The target was a sulfatase-modifying factor enzyme-like domain-containing protein from unclassified Chloroflexota.

Here is the target sequence: MSVAEPDTVIVPPGDALLGDPVRTEHVNVFAIARRPVTNAEYARYRPAHAPADDAPVRGLSWADAVGYCRWLTTSTGHIYRLPDEREWEKAARAGVLEEPGQLEWTNSWAEGRVLRGGDDPARRRYAGDDLAEVGFRVVRGMTGR

And here is the starting minibinder: MKTREVDKEELFDIAWQNLESLDVEKYIGKPKEELTVEEIEQAIEESIKDGTFKYKGIENKAQ

Computed backbone of the complex, before any changes:
């Protein structure tokens, strides 16, 4: 039985106005999950994970999120990864993300590992010692079309 | 761009997150689509060990 894959949306390549203040940035094509990974989805990777409901998963380290992406990649045969912050912001500004309010891990690094999420799509955040509100969503790699 | 040091565990995770661009086929001799998990991880480990995997702004402090 194959692992169920998330519903993704293709975001076309091209220039986007990103940041605060905005600047023009080119972002290549990517397919991003419409929703954050849920507790139930994460529990398929880690059966001891609780709760196993449909709420967005939270309280995970960056390494935990990467582990999920690795597991999904090997289980499905399609490449999955975290978005970089420009991908996340482009998708958020385009209105294609569901539930963008929780902080989410990205692959980006600045003064630390970058988080995105909340009511301002341009706002860069960093995890402190408290991971209670941090989850993630995935991007499907180009070869996984 | 500031360079930061990472340990081998984090560098391994970064390599997985960049699998699309990593030339794993060079190390194993077959297409990415045909590789097992073990072969992919072997290719990543070999590229880290021999210093050929490099990621912008990263130094492997456990090298």
């Amino acid at each position: 039985m194959s692992v169920a894959e998330p519903d993704t949306v293709i975001v076309p390549p091209g220039d986007a106005l990103l940041g605060d203040p905005v600047r023009t940035e080119h972002v290549n094509v990517f397919a991003i999950a419409r929703r954050p990974v849920t507790n139930a989805e994460y529990a398929r990777y880690r059966p001891a994970h609780a709760p196993a409901d449909d709420a967005p998963v939270r309280g995970l380290s960056w390494a935990d999120a990467v582990g999920y992406c690795r597991w999904l990649t090997t289980s499905t045969g399609h490449i999955y990864r975290l978005p970089d912050e420009r991908e996340w912001e482009k998708a958020a500004r385009a209105g294609v993300l569901e539930e963008p309010g929780q902080l989410e891990w990205t692959n980006s690094w600045a003064e630390g590992r970058v988080l995105r999420g909340g009511d301002d799509p341009a706002r860069r955040r960093y995890a402190g010692d408290d991971l209670a509100e941090v989850g993630f969503r995935v991007v499907r790699g180009m070869t996984g079309r | 761009m500031k360079t930061r040091e990472v340990d081998k565990e984090e560098l391994f995770d970064i390599a997985w997150q960049n699998l699309e661009s990593l030339d794993v086929e060079k190390y194993i001799g077959k297409p990415k689509e045909e590789l097992t998990v073990e072969e992919i991880e072997q290719a990543i480990e070999e590229s880290i060990k021999d210093g050929t995997f490099k990621y912008k702004g990263i130094e492997n402090k456990a090298q």

All the structures and binding effects that follow were computed, so take them as a model's plausible guesses rather than measurements.

When D13T/E41F went into the binder, predicted affinity for the target fell. Binder D13, in the first helix, had rested against target W62 and V66 and formed a salt bridge with target R70, which E41 grazed from the binder's third helix. The variant could not be placed reliably, perhaps because threonine's branched side chain suits a helix poorly. The starting design remained the template, the best design so far.

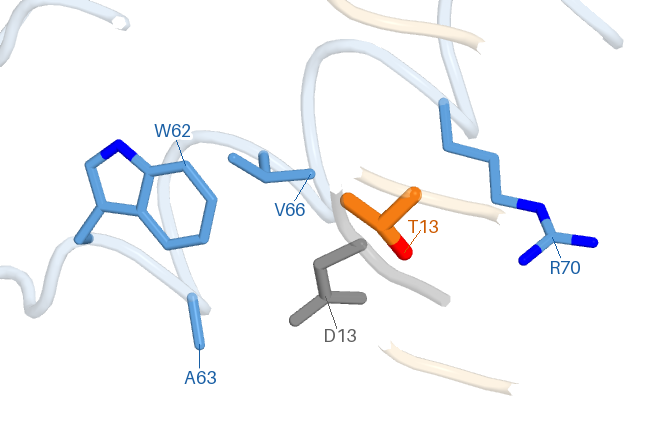
D13T is shown beside target W62, V66 and R70, with the old side chain gray, the new one orange and the target blue. Only one of the repeated predictions is pictured each time, with dashes for its possible hydrogen bonds; the text goes by what most predictions agree on, which may be fewer bonds.

D13N/E46I/K56P probably left the binder holding the target more tightly, according to the prediction. Asparagine, similar in shape to aspartate but neutral, kept the packing against target W62 and V66 and hydrogen-bonded to R70. Binder F12 now met target R70, and binder W16 traded target T74 for T73 and a hydrogen bond to the Y80 backbone. Binder positions 46 and 56 made no lasting contact but may have contributed indirectly. All three substitutions entered the template.

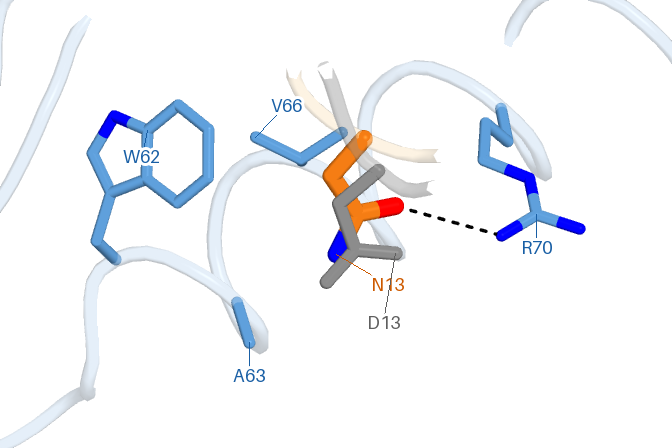
D13N is shown with target W62, A63, V66 and R70.

Compared with that template, N18L/E20D/E41V produced far looser predicted binding, with no dependable pose. Binder E20 had reached from a loop to target R81 and the M142 backbone, which the shorter aspartate may have struggled to do. But valine also removed the charge paired with target R70, and leucine replaced a polar group near target N107, so the cause stayed open.

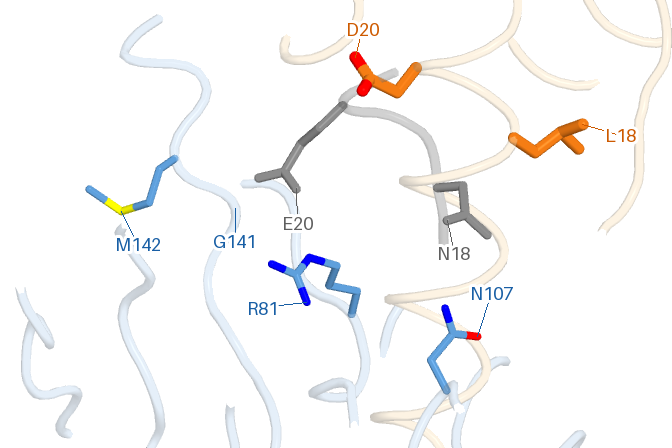
E20D and N18L are laid onto the earlier pose, near target R81, N107 and M142.

When W16F/N60L went in, predicted affinity held about level, and the template stayed. At binder position 16, phenylalanine lacked tryptophan's hydrogen bond to the target Y80 backbone, but it still lay against target R70 and T73 and added C69. Binder N18 gained a hydrogen bond to target N107 while other polar contacts dropped away, so gains and losses may have cancelled. Binder position 60 stayed off the interface.

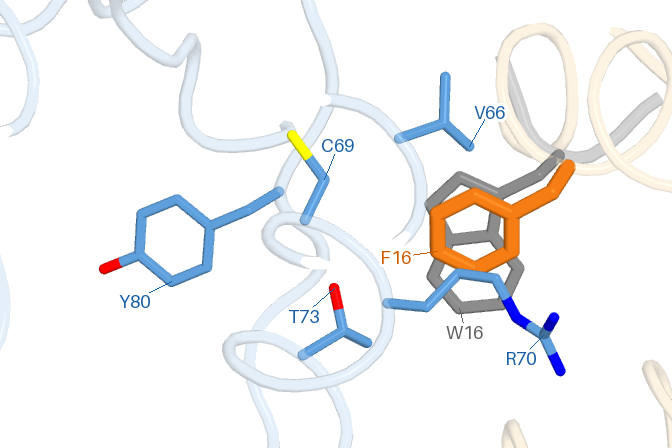
W16F is shown with target C69, R70, T73 and Y80.

W16F/K32V/E59K probably left the binder less tightly bound, by the model's estimate. This time the phenylalanine met target R70 and T73 without C69, and binder N13 lost its hydrogen bond to R70. Binder V32 only brushed target I79 and G144, and K59 had no steady partner. The effect of W16F apparently depended on its company.

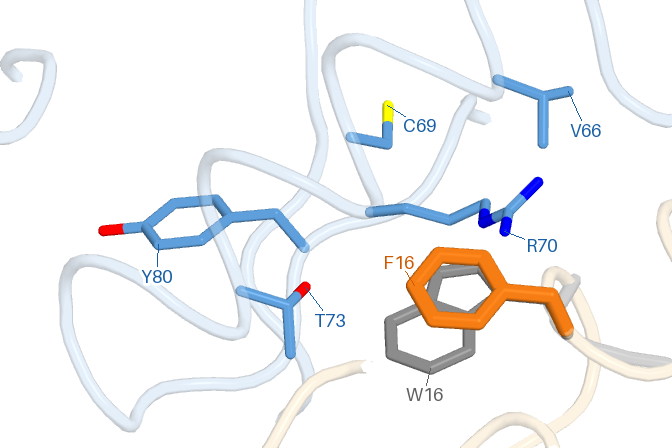
W16F appears beside target R70, T73 and Y80.

Against the same template, N13I/E41Y produced much looser predicted binding and no trustworthy placement. Both original residues had engaged target R70, through a hydrogen bond and a salt bridge respectively. Isoleucine cannot make that hydrogen bond, and its branched shape may have fitted poorly against target W62 and V66.

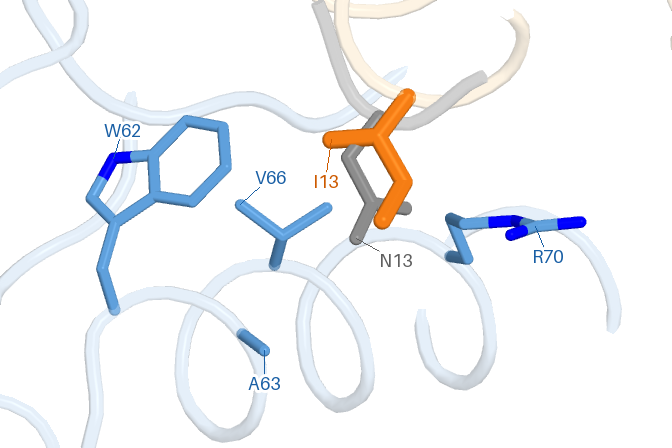
N13I is shown with target W62, A63, V66 and R70.

When W16F/E41L went in, predicted affinity rose, and both substitutions were carried forward. Binder F16 again covered target C69, R70 and T73, while L41 gave up the salt bridge to target R70 and just skimmed T74. Binder N18 gained a hydrogen bond to target N107, and binder E20 one to the target T143 backbone. So that salt bridge was dispensable. Leucine may have helped by stabilizing the third helix, although it was never tested alone.

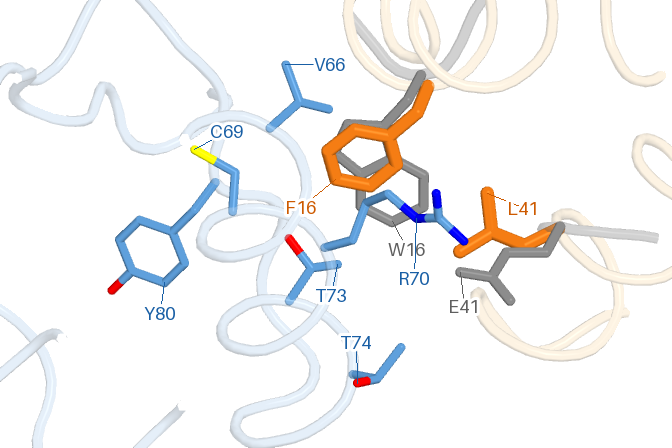
W16F and E41L are shown with target C69, R70, T73 and T74.

N13V/N18A/T36I was predicted to leave the binder far less tightly bound than this new template, with no convincing pose. It removed the amides that had hydrogen-bonded to target R70 and N107, a plausible cause, whereas binder T36 had hardly reached target R145. Valine was also another beta-branched residue at position 13.

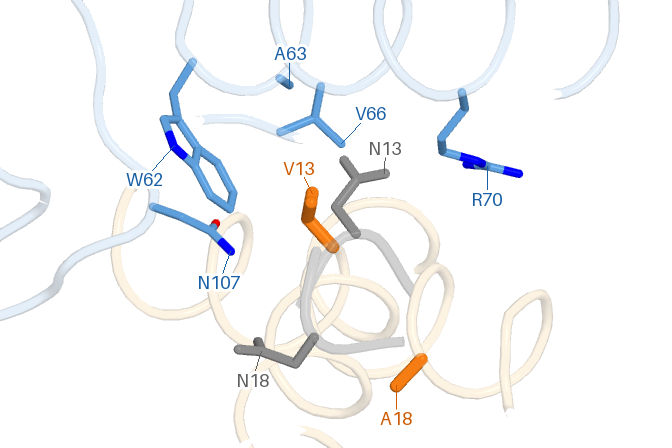
N13V and N18A are shown with target W62, V66, R70 and N107.

Compared with the template, E10W/N13F/E38N produced far looser modelled binding. Both new aromatic rings settled against target W62 and A63, and binder N38 lightly touched target T74. The price was binder E10's salt bridge to target R113 and binder N13's hydrogen bond to target R70. Added hydrophobic bulk, it seemed, was a poor exchange for those polar contacts.

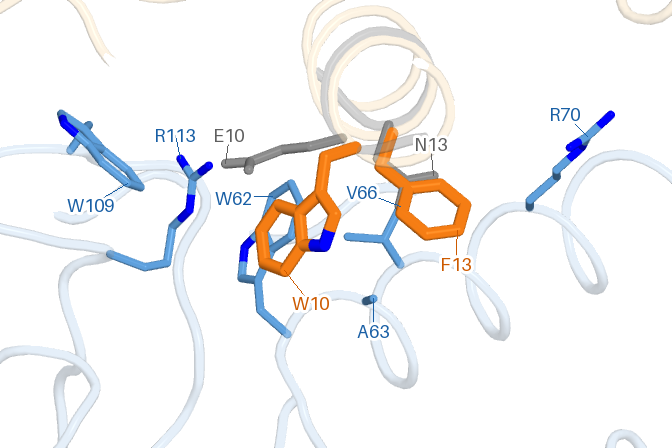
N13F and E10W are shown with target W62, A63, R70 and R113.

When F16W/E20D/T36S/P56K went in, predicted affinity fell sharply, and the binder found no reliable position. Two substitutions merely restored starting residues, including the tryptophan facing target R70 and T73. That cast some suspicion on shortening binder E20, which had contacted target R81, G141, M142 and T143, though nothing isolated it.

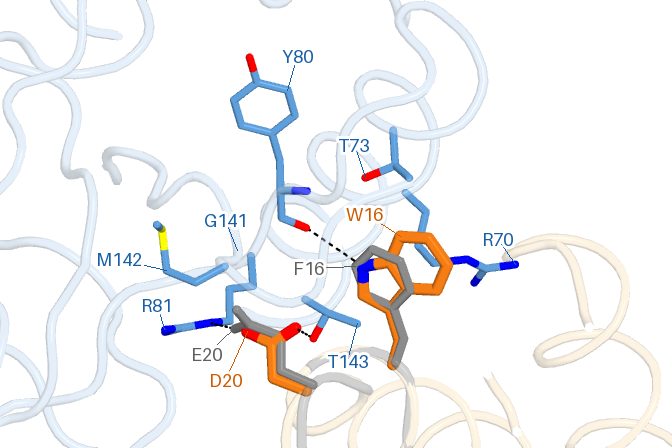
F16W and E20D are shown with target R70, T73, R81 and M142.

F12R/L19K/E20P probably left binding much weaker, since the prediction worsened greatly and gave no settled pose. Binder F12 had leaned on target R70, and binder L19 had grazed target I79. Positive charges there may have been unwelcome near the target's arginines, while proline removed the acid paired with target R81 and restricted the loop.

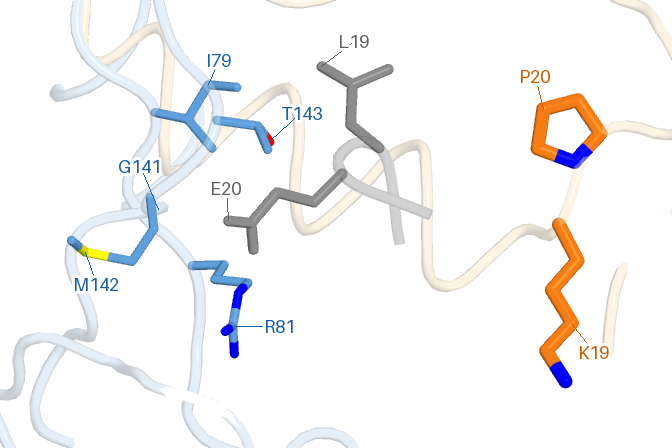
E20P and L19K are laid onto the earlier pose, near target I79, R81 and M142.

Set against the template, K8E/Q42K produced roughly equivalent predicted binding and was not kept. Neither position had a steady target contact before or after, which probably explains why changing their charges was tolerated. Only binder E20's hydrogen bond to the target T143 backbone disappeared.

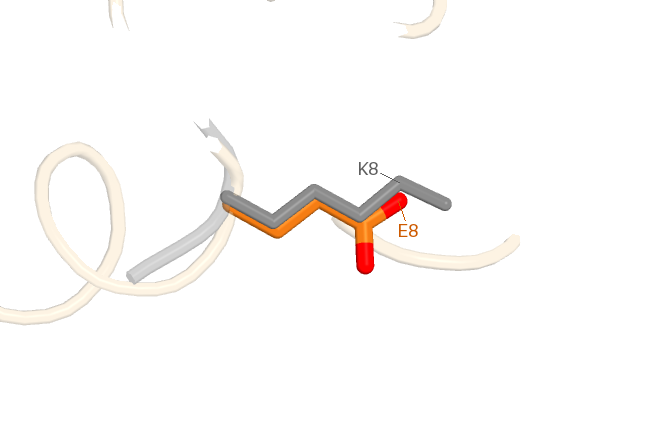
K8E is shown with no target residue close enough to draw.

When E10L/F12P went in, predicted affinity dropped steeply, leaving no credible placement. Leucine could not keep the salt bridge to target R113, and proline removed the ring lying against target R70. Lacking a backbone amide hydrogen, proline may also have disrupted the first helix, which carried much of the interface.

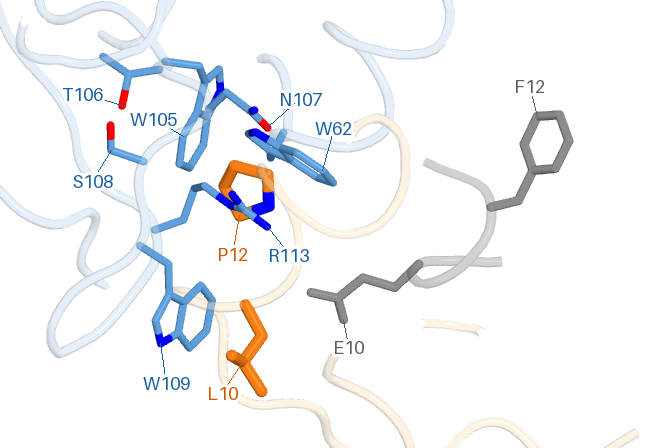
E10L and F12P are laid onto the earlier pose, near target W62, W109 and R113.

R4E/E9D/N13S/L35V was expected to leave the binder far less tightly bound, and its pose was uncertain. Reversing binder R4's charge might sound attractive beside target R113, but that arginine, in the first strand, had also rested on target W109. Serine may have been too short to replace binder N13 at target R70. Binder L35 had bonded to target R145 through its backbone, and binder E9 had no steady partner, so their roles were harder to read.

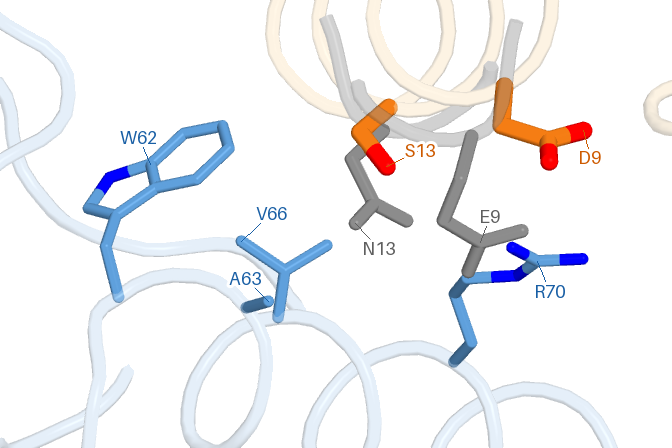
N13S and E9D are shown with target W62, A63, V66 and R70.

Relative to the template, R4Y/E20D/L35E/T36K produced far looser computed binding, again without a dependable pose. It changed the residue on target W109, the acid at target R81 and the loop beside target R145 all at once. E20D had once more appeared in a large loss, but never alone.

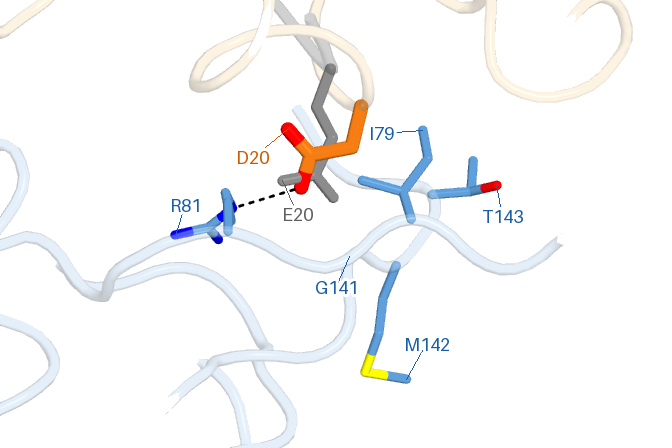
E20D is shown with target I79, R81, G141, M142 and T143.

When N18Y/T36I/E38R went in, predicted affinity fell a long way, and no clear pose emerged. Bulky tyrosine may have been unable to reproduce binder N18's hydrogen bond to target N107. Binder T36 had only skimmed target R145, and binder E38 had no lasting contact, so the contacts said little about those two.

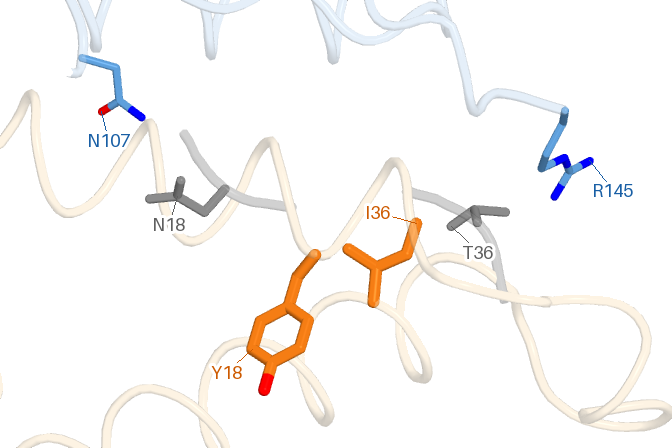
N18Y and T36I are laid onto the earlier pose, near target N107 and R145.

V24T/I28M/K32V/N60L probably left the binder more tightly bound, going by the prediction, and this variant became the template. None of these positions, in the second helix, a loop and the second strand, steadily touched the target. Yet binder V37 gained packing against target T73, T74 and G77, while binder E20 lost its contacts with target R81, G141 and M142. The binder may have settled differently, but the contacts did not reveal which substitution mattered.

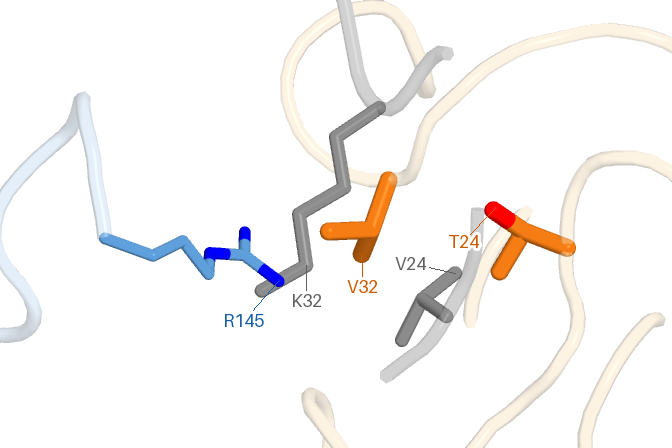
K32V and V24T are shown with target R145, with the old binder laid onto the new pose.

That was the best design overall, predicted to bind far better than the start, and it carried D13N/W16F/V24T/I28M/K32V/E41L/E46I/K56P/N60L.

Here is its sequence: MKTREVDKEELFNIAFQNLESLDTEKYMGKPVEELTVEEILQAIEISIKDGTFKYPGIELKAQ

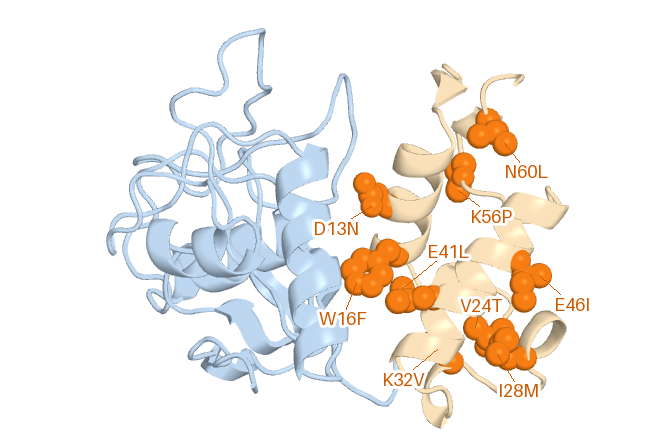
The final complex is shown with the target pale blue, the binder pale orange and the side chains that differ from the start as orange spheres.

So what did this target want? The predictions favored a binder anchored by its first helix. In the confidently modelled final interface, aromatic F12 and F16 lay against target R70, with F16 also covering C69 and T73, and acidic E9 paired with that same arginine. The small amide of binder N13 fitted against target W62 and V66 while bonding to R70. Binder Q17, never varied, bonded to the target L82 backbone, and binder N18 to target N107. Around these, hydrophobic binder L19 and I40 met target I79, binder V37 met target T73, T74 and G77, and binder R4 rested on target W109.

The predictions disfavored variants with anything but asparagine or aspartate among the residues tried at binder position 13, with proline in the first helix, or with replacements for binder R4, E10, F12 or N18. They also favored keeping glutamate at position 20, although its contacts were gone by the end. Because every variant combined substitutions, each of these preferences remained an inference.